# Fitting a nanobody to the strands of a bacterial cupin domain

How does a binder grip a surface where exposed backbone, charged side chains and hydrophobic patches lie side by side? Polar groups need partners when they lose contact with water, while nonpolar ones need a close fit. Our target, a bacterial cupin domain, poses this problem to a 126-residue nanobody.

Target sequence: MSTDEYYFKEGCFIQEWHNAPDDETVSVAHVRVEPRQTTKLHALTATTERYIMLQGRGQVTVGSKSWLVEAGDVVVIPPDQAQAIENLEDQDLVFLAVCTPRFDIENYQELQP

Starting nanobody: QVQLVETGGGLVQPGGSLRLSCTASGFTFSLSVMNWVRQAPGKGLEWLSGILGLSGVGYYADSVKGRFTISRDNAKNTLYLQMNSLQPDDTAVYFCAKPDDELPGPYYDDVDFAYWGQGTQVTVSS

Here is the predicted structure of the unmutated complex.
């Protein structure tokens, strides 16, 4: 069951679609990045994250690699890899963040500029 | 089309400093993620640092973290690499590089960039 949207410290708006203690294998969040905004550079310990792009075009960075993504693309972010996504357009950039195992804030590592 | 030109290489003593520049043309520099890569004699390519387009946040390979600083001047379409505490192992050809802004994503290694400069030689020797 969806929750209300909230602003998260990595620079985006999050709506948890699925993140429950009785299913530790996966979480799914709806993520919205406002026009011309960039999520903070971060990494997730022990967690694979996948962005399933739904709307807009973005420039994603995973480790040393950066490339453009658009609706329908899937980005795979291995554990502990630096990640950020930049919204290059004047509309919202929207994607699902799928974490395996489920997202746990204790695994979130903010990386320094 | 896309052009990247490195300058600022040269001979420097161990412990010294050097600033590399990369002048860019043929694309929207301010929106592009830019990178520095080096190739030491007889070695493969080594990614050193990248800098995000919109935020301008730089990040680094462990081998250079704390010694090298990436920066950009969007008004001059110029990428920089400040290199401090240089050692003989830093001797290499240094390249600026960028991904293709128009094509989707990587199925390639960590130095698979679409556009490269011709490189500038840095030699650290007493």
């Amino acid at each position: 069951m969806s929750t209300d949207e909230y602003y998260f410290k990595e620079g985006c708006f999050i709506q948890e679609w699925h993140n429950a203690p009785d299913d530790e294998t996966v979480s799914v969040a709806h993520v919205r990045v406002e026009p011309r905004q960039t999520t903070k550079l971060h990494a997730l310990t022990a967690t694979t994250e996948r962005y399933i792009m739904l709307q807009g075009r973005g420039q994603v960075t995973v480790g040393s690699k950066s490339w453009l993504v658009e609706a329908g693309d899937v980005v795979v972010i291995p554990p502990d890899q630096a990640q950020a996504i930049e919204n290059l357009e004047d509309q919202d950039l929207v994607f699902l963040a799928v974490c395996t195992p489920r997202f746990d804030i204790e695994n979130y590592q903010e990386l320094q500029p | 089309q896309v052009q990247l030109v490195e300058t600022g290489g040269g001979l420097v003593q161990p412990g010294g400093s050097l600033r590399l520049s990369c002048t860019a043309s043929g694309f929207t520099f301010s929106l592009s993620v830019m990178n520095w890569v080096r190739q030491a004699p007889g070695k493969g390519l080594e990614w050193l640092s990248g800098i995000l387009g919109l935020s301008g946040v730089g990040y680094y390979a462990d081998s250079v973290k704390g010694r090298f600083t990436i920066s950009r001047d969007n008004a001059k379409n110029t990428l920089y690499l400040q290199m401090n505490s240089l050692q003989p192992d830093d001797t290499a050809v240094y390249f600026c590089a960028k991904p293709d802004d128009e094509l989707p994503g990587p199925y390639y290694d960590d130095v698979d960039f679409a556009y490269w400069g011709q490189g500038t030689q840095v030699t650290v020797s007493s």

The site includes the target's strand residues Gln59, Thr61, Lys65 through Leu68, and Glu86, along with neighboring loops. The nanobody meets it mainly through its binding loops, CDR1, CDR2 and CDR3. Numbering is sequential along each chain and follows no antibody scheme.

Every structure here, and every gain, loss or tie, is a computed estimate rather than a measurement. Each mutant is made from and compared with the baseline, the best design so far.

## Asp109 to Gln

Is binding predicted to survive Asp109 to Gln intact?

Result: Yes, it is about the same. In CDR3, Asp109 only grazes the target's Lys65, whereas Gln forms a backbone hydrogen bond with it. A new bond need not bring a net gain, and the baseline keeps Asp.

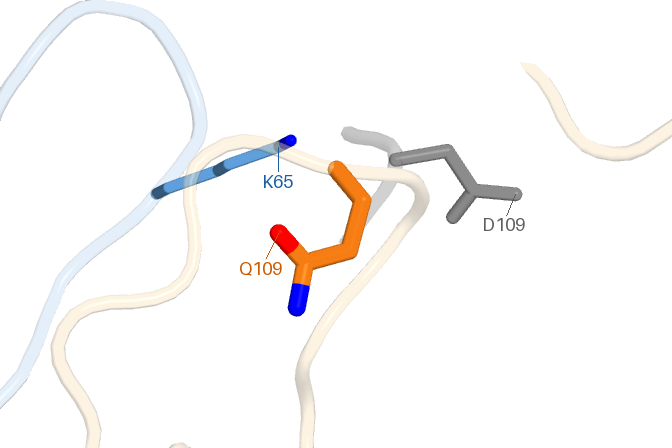
Asp109 to Gln beside target Lys65, with the old side chain gray, the new one orange and the target blue. The close-ups each come from a single predicted structure, whose polar contacts are dashed; a bond that most other predictions lack is treated as absent in the text.

## Phe113 to Leu

Is the Phe113 to Leu mutant a stronger binder in the model?

Result: No, it is predicted to be weaker. Either side chain at this CDR3 position only brushes the target's Ser64, but the binder's Val33 loses its packing against target Gln59. The ring may help indirectly, by supporting the binding loops.

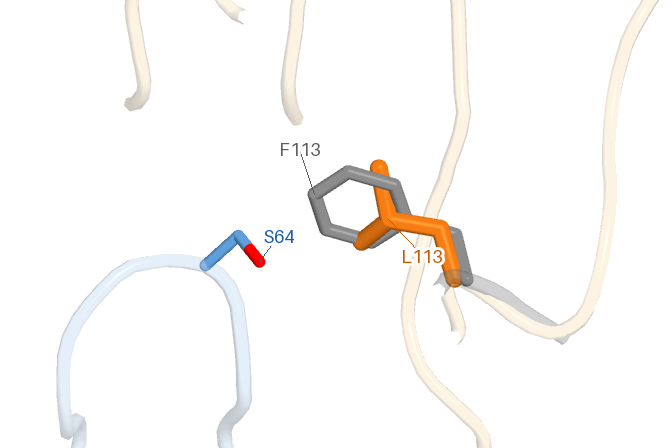
Phe113 to Leu near target Ser64, with the old binder laid onto the new pose.

## Phe113 to Asn

Is the nanobody expected to bind better with Phe113 to Asn?

Result: No, far worse, and the model finds no reliable placement for it. Since Phe113 hardly meets the target, a structural role seems likely, one that hydrophobic Leu partly fills and small, polar Asn cannot. Phe stays.

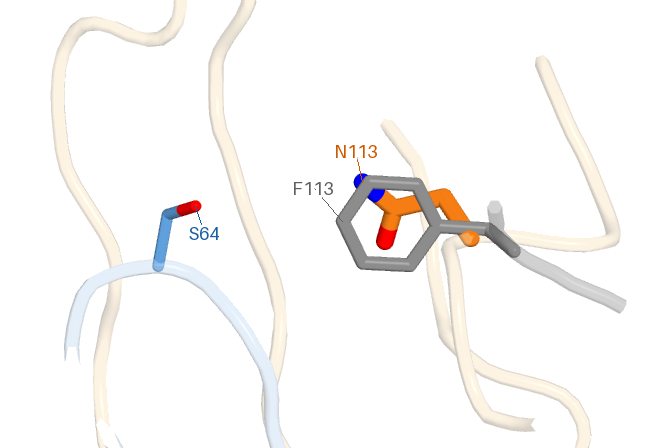
Phe113 to Asn, shown with target Ser64.

## Tyr59 to Arg

What is the expected binding outcome of Tyr59 to Arg?

Result: Probably much diminished binding. Tyr59 in CDR2 rests against the target's Leu41, Thr61 and Gly63 and hydrogen-bonds to the Gly63 backbone. With Arg, no convincing complex emerges. A flexible, charged chain is presumably a poor substitute for a ring on this uncharged patch.

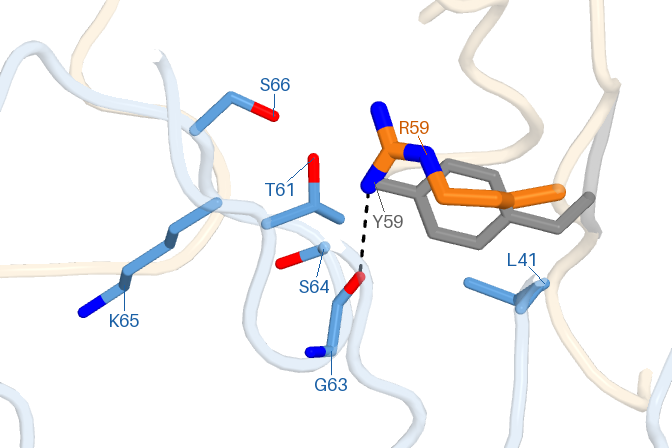
Tyr59 to Arg among target Leu41, Thr61, Gly63, Ser64, Lys65 and Ser66.

## Gly53 to Ala

How is predicted binding affected by Gly53 to Ala?

Result: Positively, and Ala53 enters the baseline. This CDR2 position keeps its backbone hydrogen bond to the target's Glu86. Elsewhere, binder Tyr107 gains a backbone hydrogen bond to target Lys65, while binder Tyr59 loses its bond to target Gly63. Ala allows fewer backbone shapes than Gly, so it may steady the loop.

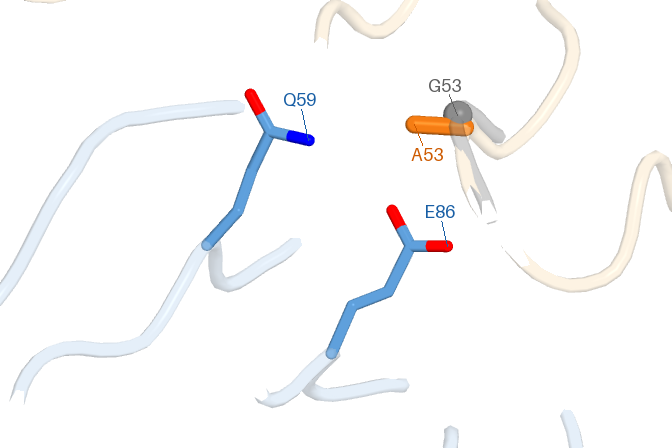
Gly53 to Ala beside target Gln59 and Glu86.

## Pro106 to Gly

Would you expect the Pro106 to Gly mutant to bind more tightly or more loosely than the baseline?

Result: Neither; it is predicted to bind about as well. This CDR3 position trades packing on target Trp67 for a backbone hydrogen bond to target Lys65, while binder Tyr107 loses its own. Binder Tyr59 regains its bond to target Gly63 and settles against Gly63 and Ala82. The exchanges appear to cancel, and Pro stays.

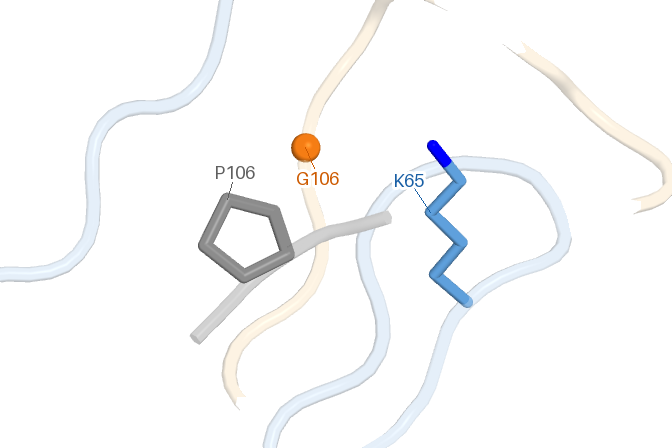
Pro106 to Gly near target Lys65, with the old binder superimposed on the new pose.

## Val57 to Thr

Does modelled binding survive Val57 to Thr intact?

Result: No, it weakens sharply. Val57 in CDR2 lies against the target's Gln112, and the mutant cannot be placed with confidence. Thr has nearly the same shape but swaps a methyl for a hydroxyl, which suggests that a polar group is costly here.

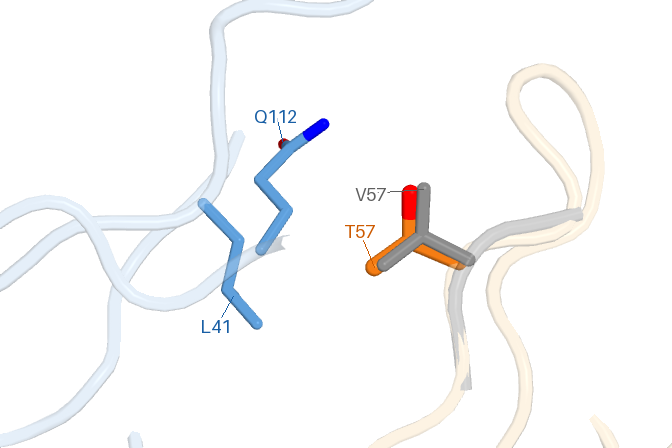
Val57 to Thr near target Leu41 and Gln112, with the mutant laid onto the earlier design's pose.

## Tyr108 to Lys

Is the Tyr108 to Lys mutant predicted to be a stronger binder?

Result: No, a far weaker one. Tyr108 in CDR3 lightly touches the target's Lys65, while its replacement holds no consistent contact. Losing so light a touch explains little, but repulsion between the lysines may contribute.

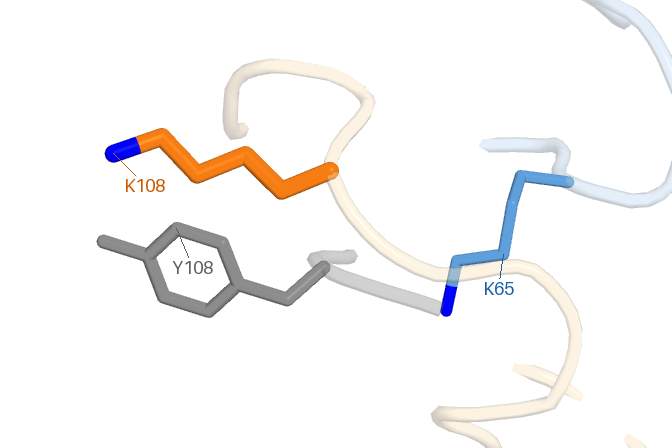
Tyr108 to Lys, shown with target Lys65.

## Gly105 to Asp

Does the modelled nanobody bind better with Gly105 to Asp?

Result: Yes, predicted binding improves, and Asp105 is carried forward. Gly105 skims the target's Trp67 and Leu68, whereas Asp has no lasting target contact.

The surrounding CDR3 contacts shift, however. Binder Asp101 forms a backbone-to-backbone hydrogen bond with target Leu68, and binder Leu103 and Pro104 pack against Trp67. In exchange, binder Pro106 leaves Trp67, and Tyr107 loses its bond to target Lys65. Asp may favor a loop shape that fits this strand better.

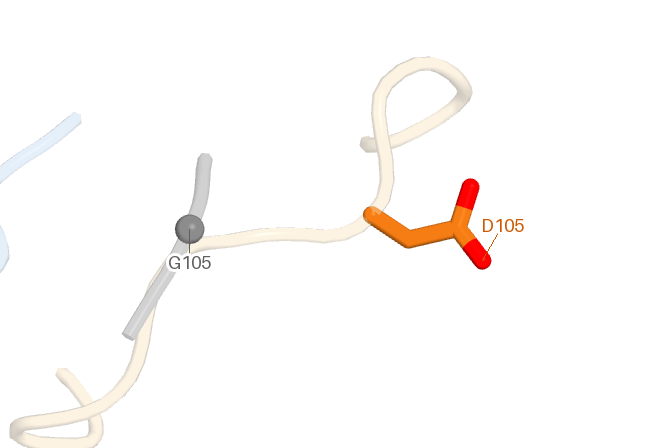
Gly105 to Asp, with the old binder laid onto the new pose and no target residue close enough to draw.

## Ala53 to Asn

What binding outcome is expected from Ala53 to Asn?

Result: Probably a large loss. Ala53 has a backbone hydrogen bond to the target's Glu86, but Asn leaves the whole binding arrangement uncertain. With CDR2 so close to the target, there may be room for a methyl and little more.

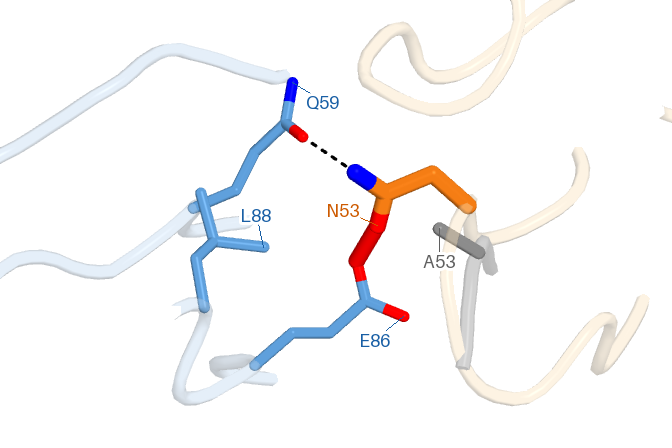
Ala53 to Asn near target Gln59, Glu86 and Leu88.

## Ser32 to Pro

How does Ser32 to Pro affect computed binding?

Result: Very negatively. Ser32 in CDR1 grazes the target's Gln59, and Pro grazes Ser66 as well. Binder Val33 gains a backbone hydrogen bond to Ser66, and binder Asn35 packs against target Ser64 and bonds to its backbone. Yet the binder's Val33, Leu52 and Tyr59 lose their packing on the target's Gln59, Glu86 and Thr61, respectively. Proline's constrained backbone may shift the fit at a cost the new bonds cannot repay.

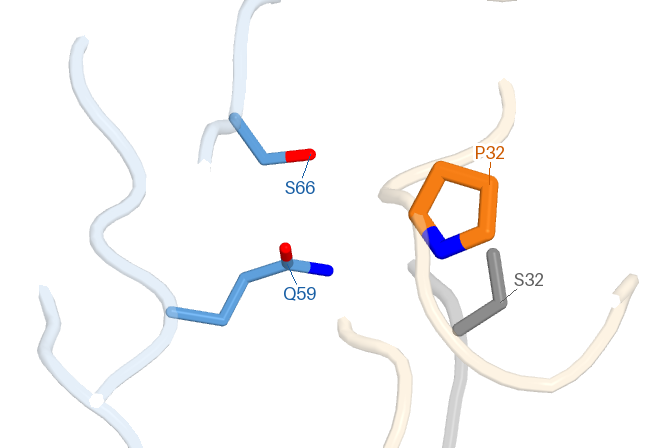
Ser32 to Pro beside target Gln59 and Ser66.

## Asp100 to Ala

Can you tell whether the Asp100 to Ala mutant is predicted to bind more tightly or more loosely than the baseline?

Result: More tightly, and it becomes the new baseline. Both side chains at this CDR3 position make only marginal contact with the target's Ser66 and Trp67, so the contacts do not explain the gain. Removing a charge might ease repulsion within this acidic loop.

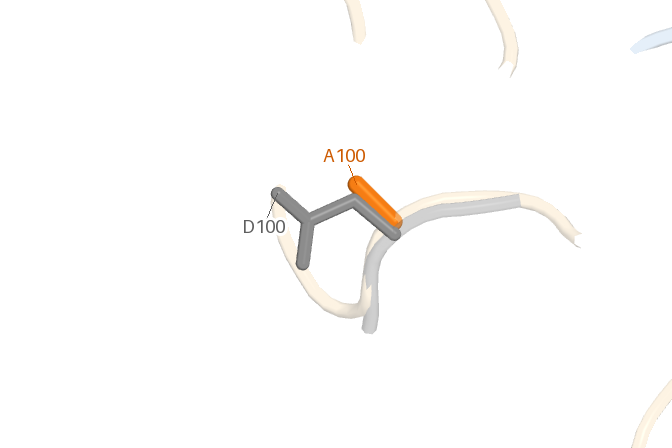
Asp100 to Ala, with no target residue near enough to draw.

## Tyr108 to Ala

Is binding expected to come through Tyr108 to Ala intact?

Result: Yes, about unchanged, so the baseline keeps Tyr. The ring by now packs against the target's Lys65, and Ala makes a backbone hydrogen bond there instead. The ring thus seems dispensable, which points to charge as the trouble with Lys108, although that mutant comes from an earlier baseline.

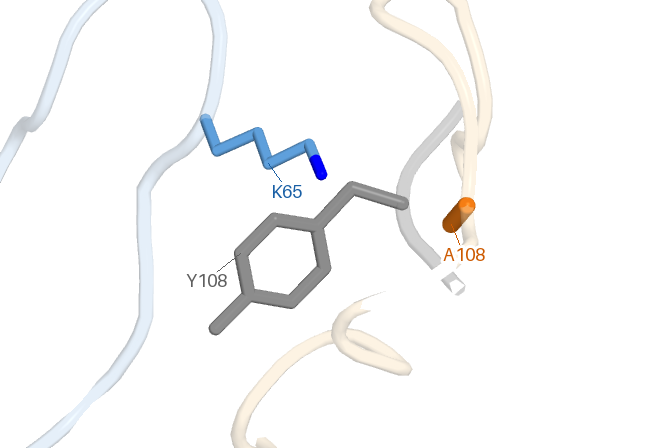
Tyr108 to Ala beside target Lys65.

## Ala53 to Lys

Does Ala53 to Lys make a stronger predicted binder?

Result: No, a much weaker one. The backbone hydrogen bond to target Glu86 gives way to a complex with no dependable geometry. Lys might seem a natural partner for Glu86, but its outcome, like that of Asn, suggests that space matters more than charge here.

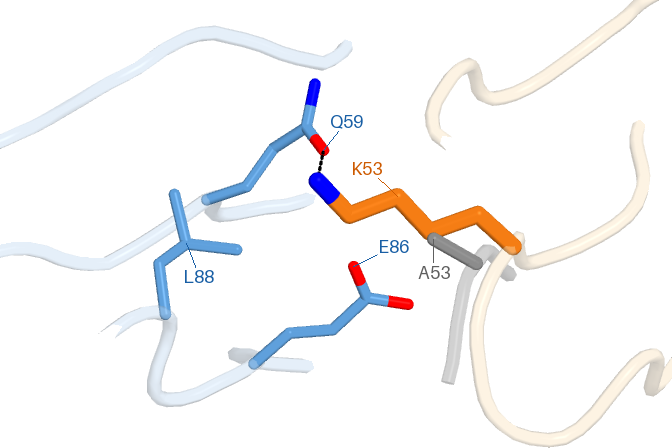
Ala53 to Lys near target Gln59, Glu86 and Leu88.

## Glu102 to Arg

Is the nanobody computed to bind better with Glu102 to Arg?

Result: No, about the same, and Glu stays. Glu102 in CDR3 just reaches the target's Trp67, whereas Arg forms salt bridges with target Glu70 and Asp73. Binder Leu31 and Tyr107 also gain packing on target Leu88 and Val76, respectively. However, binder Ser55 leaves target Thr38, and binder Pro104 leaves target Lys65 and Trp67. These losses plausibly offset the gains.

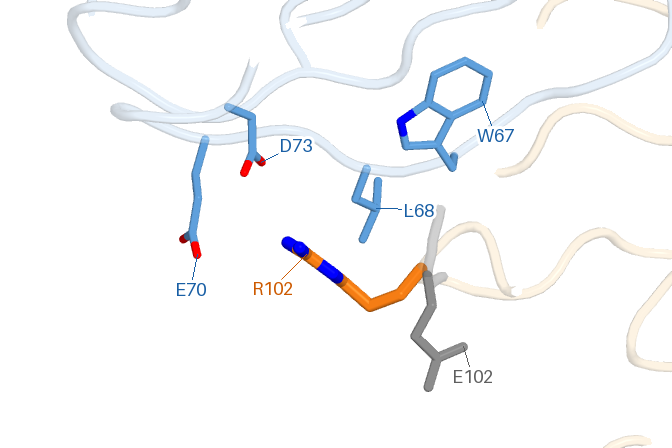
Glu102 to Arg with target Trp67, Leu68, Glu70 and Asp73.

## Val33 to Thr

What is the expected effect of Val33 to Thr on binding?

Result: Probably diminished binding, so Val stays. Both residues at this CDR1 position pack against the target's Gln59 and Ser66. Thr adds a hydrogen bond to Ser66 but loses the backbone bond to Gln59. The new bond may not cover both that loss and the cost of taking a hydroxyl out of water.

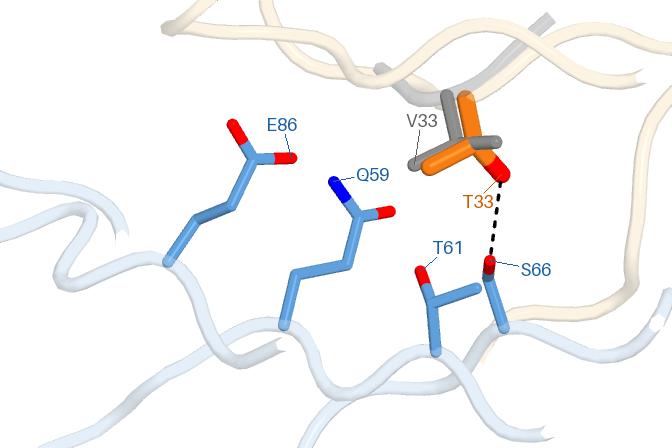
Val33 to Thr among target Gln59, Thr61, Ser66 and Glu86.

## What this target wants from a binder

The best design combines Gly53 to Ala, Gly105 to Asp and Asp100 to Ala. It is predicted to bind far better than the start, with a confidently modelled interface.

Final nanobody: QVQLVETGGGLVQPGGSLRLSCTASGFTFSLSVMNWVRQAPGKGLEWLSGILALSGVGYYADSVKGRFTISRDNAKNTLYLQMNSLQPDDTAVYFCAKPADELPDPYYDDVDFAYWGQGTQVTVSS

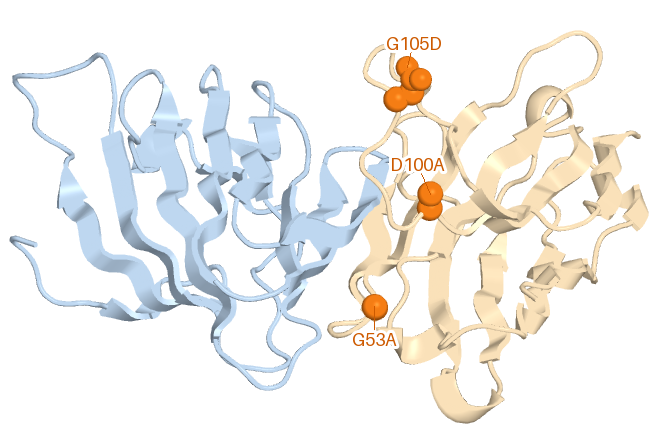
The whole final complex, with the target pale blue, the binder pale orange and side chains that differ from the start as orange spheres.

The predictions favor backbone hydrogen bonds surrounded by close packing. The binder's Leu31 and Val33 bond to target Gln59, its Ala53 and Leu54 to Glu86, its Asp101 to Leu68, and its Asp110 to Ser64. In CDR2, Leu52, Leu54, Val57 and Tyr59 cover a target surface that includes Leu41, Thr61, Ala84 and Leu88. In CDR3, Leu103 and Pro104 cover target Trp67.

Among the binder side chains tried, the predictions favor small Ala at 53, nonpolar Val at 33 and 57, and aromatic rings at 59 and 113. They also prefer Ala100 and Asp105, although neither makes much contact with the target. Positions 102, 106, 108 and 109 allow some variation.

The predictions argue against larger side chains at 53, Thr in place of either valine, Pro at 32, and positive charge at 59 or 108. Judge any added hydrogen bond or salt bridge together with the contacts it displaces.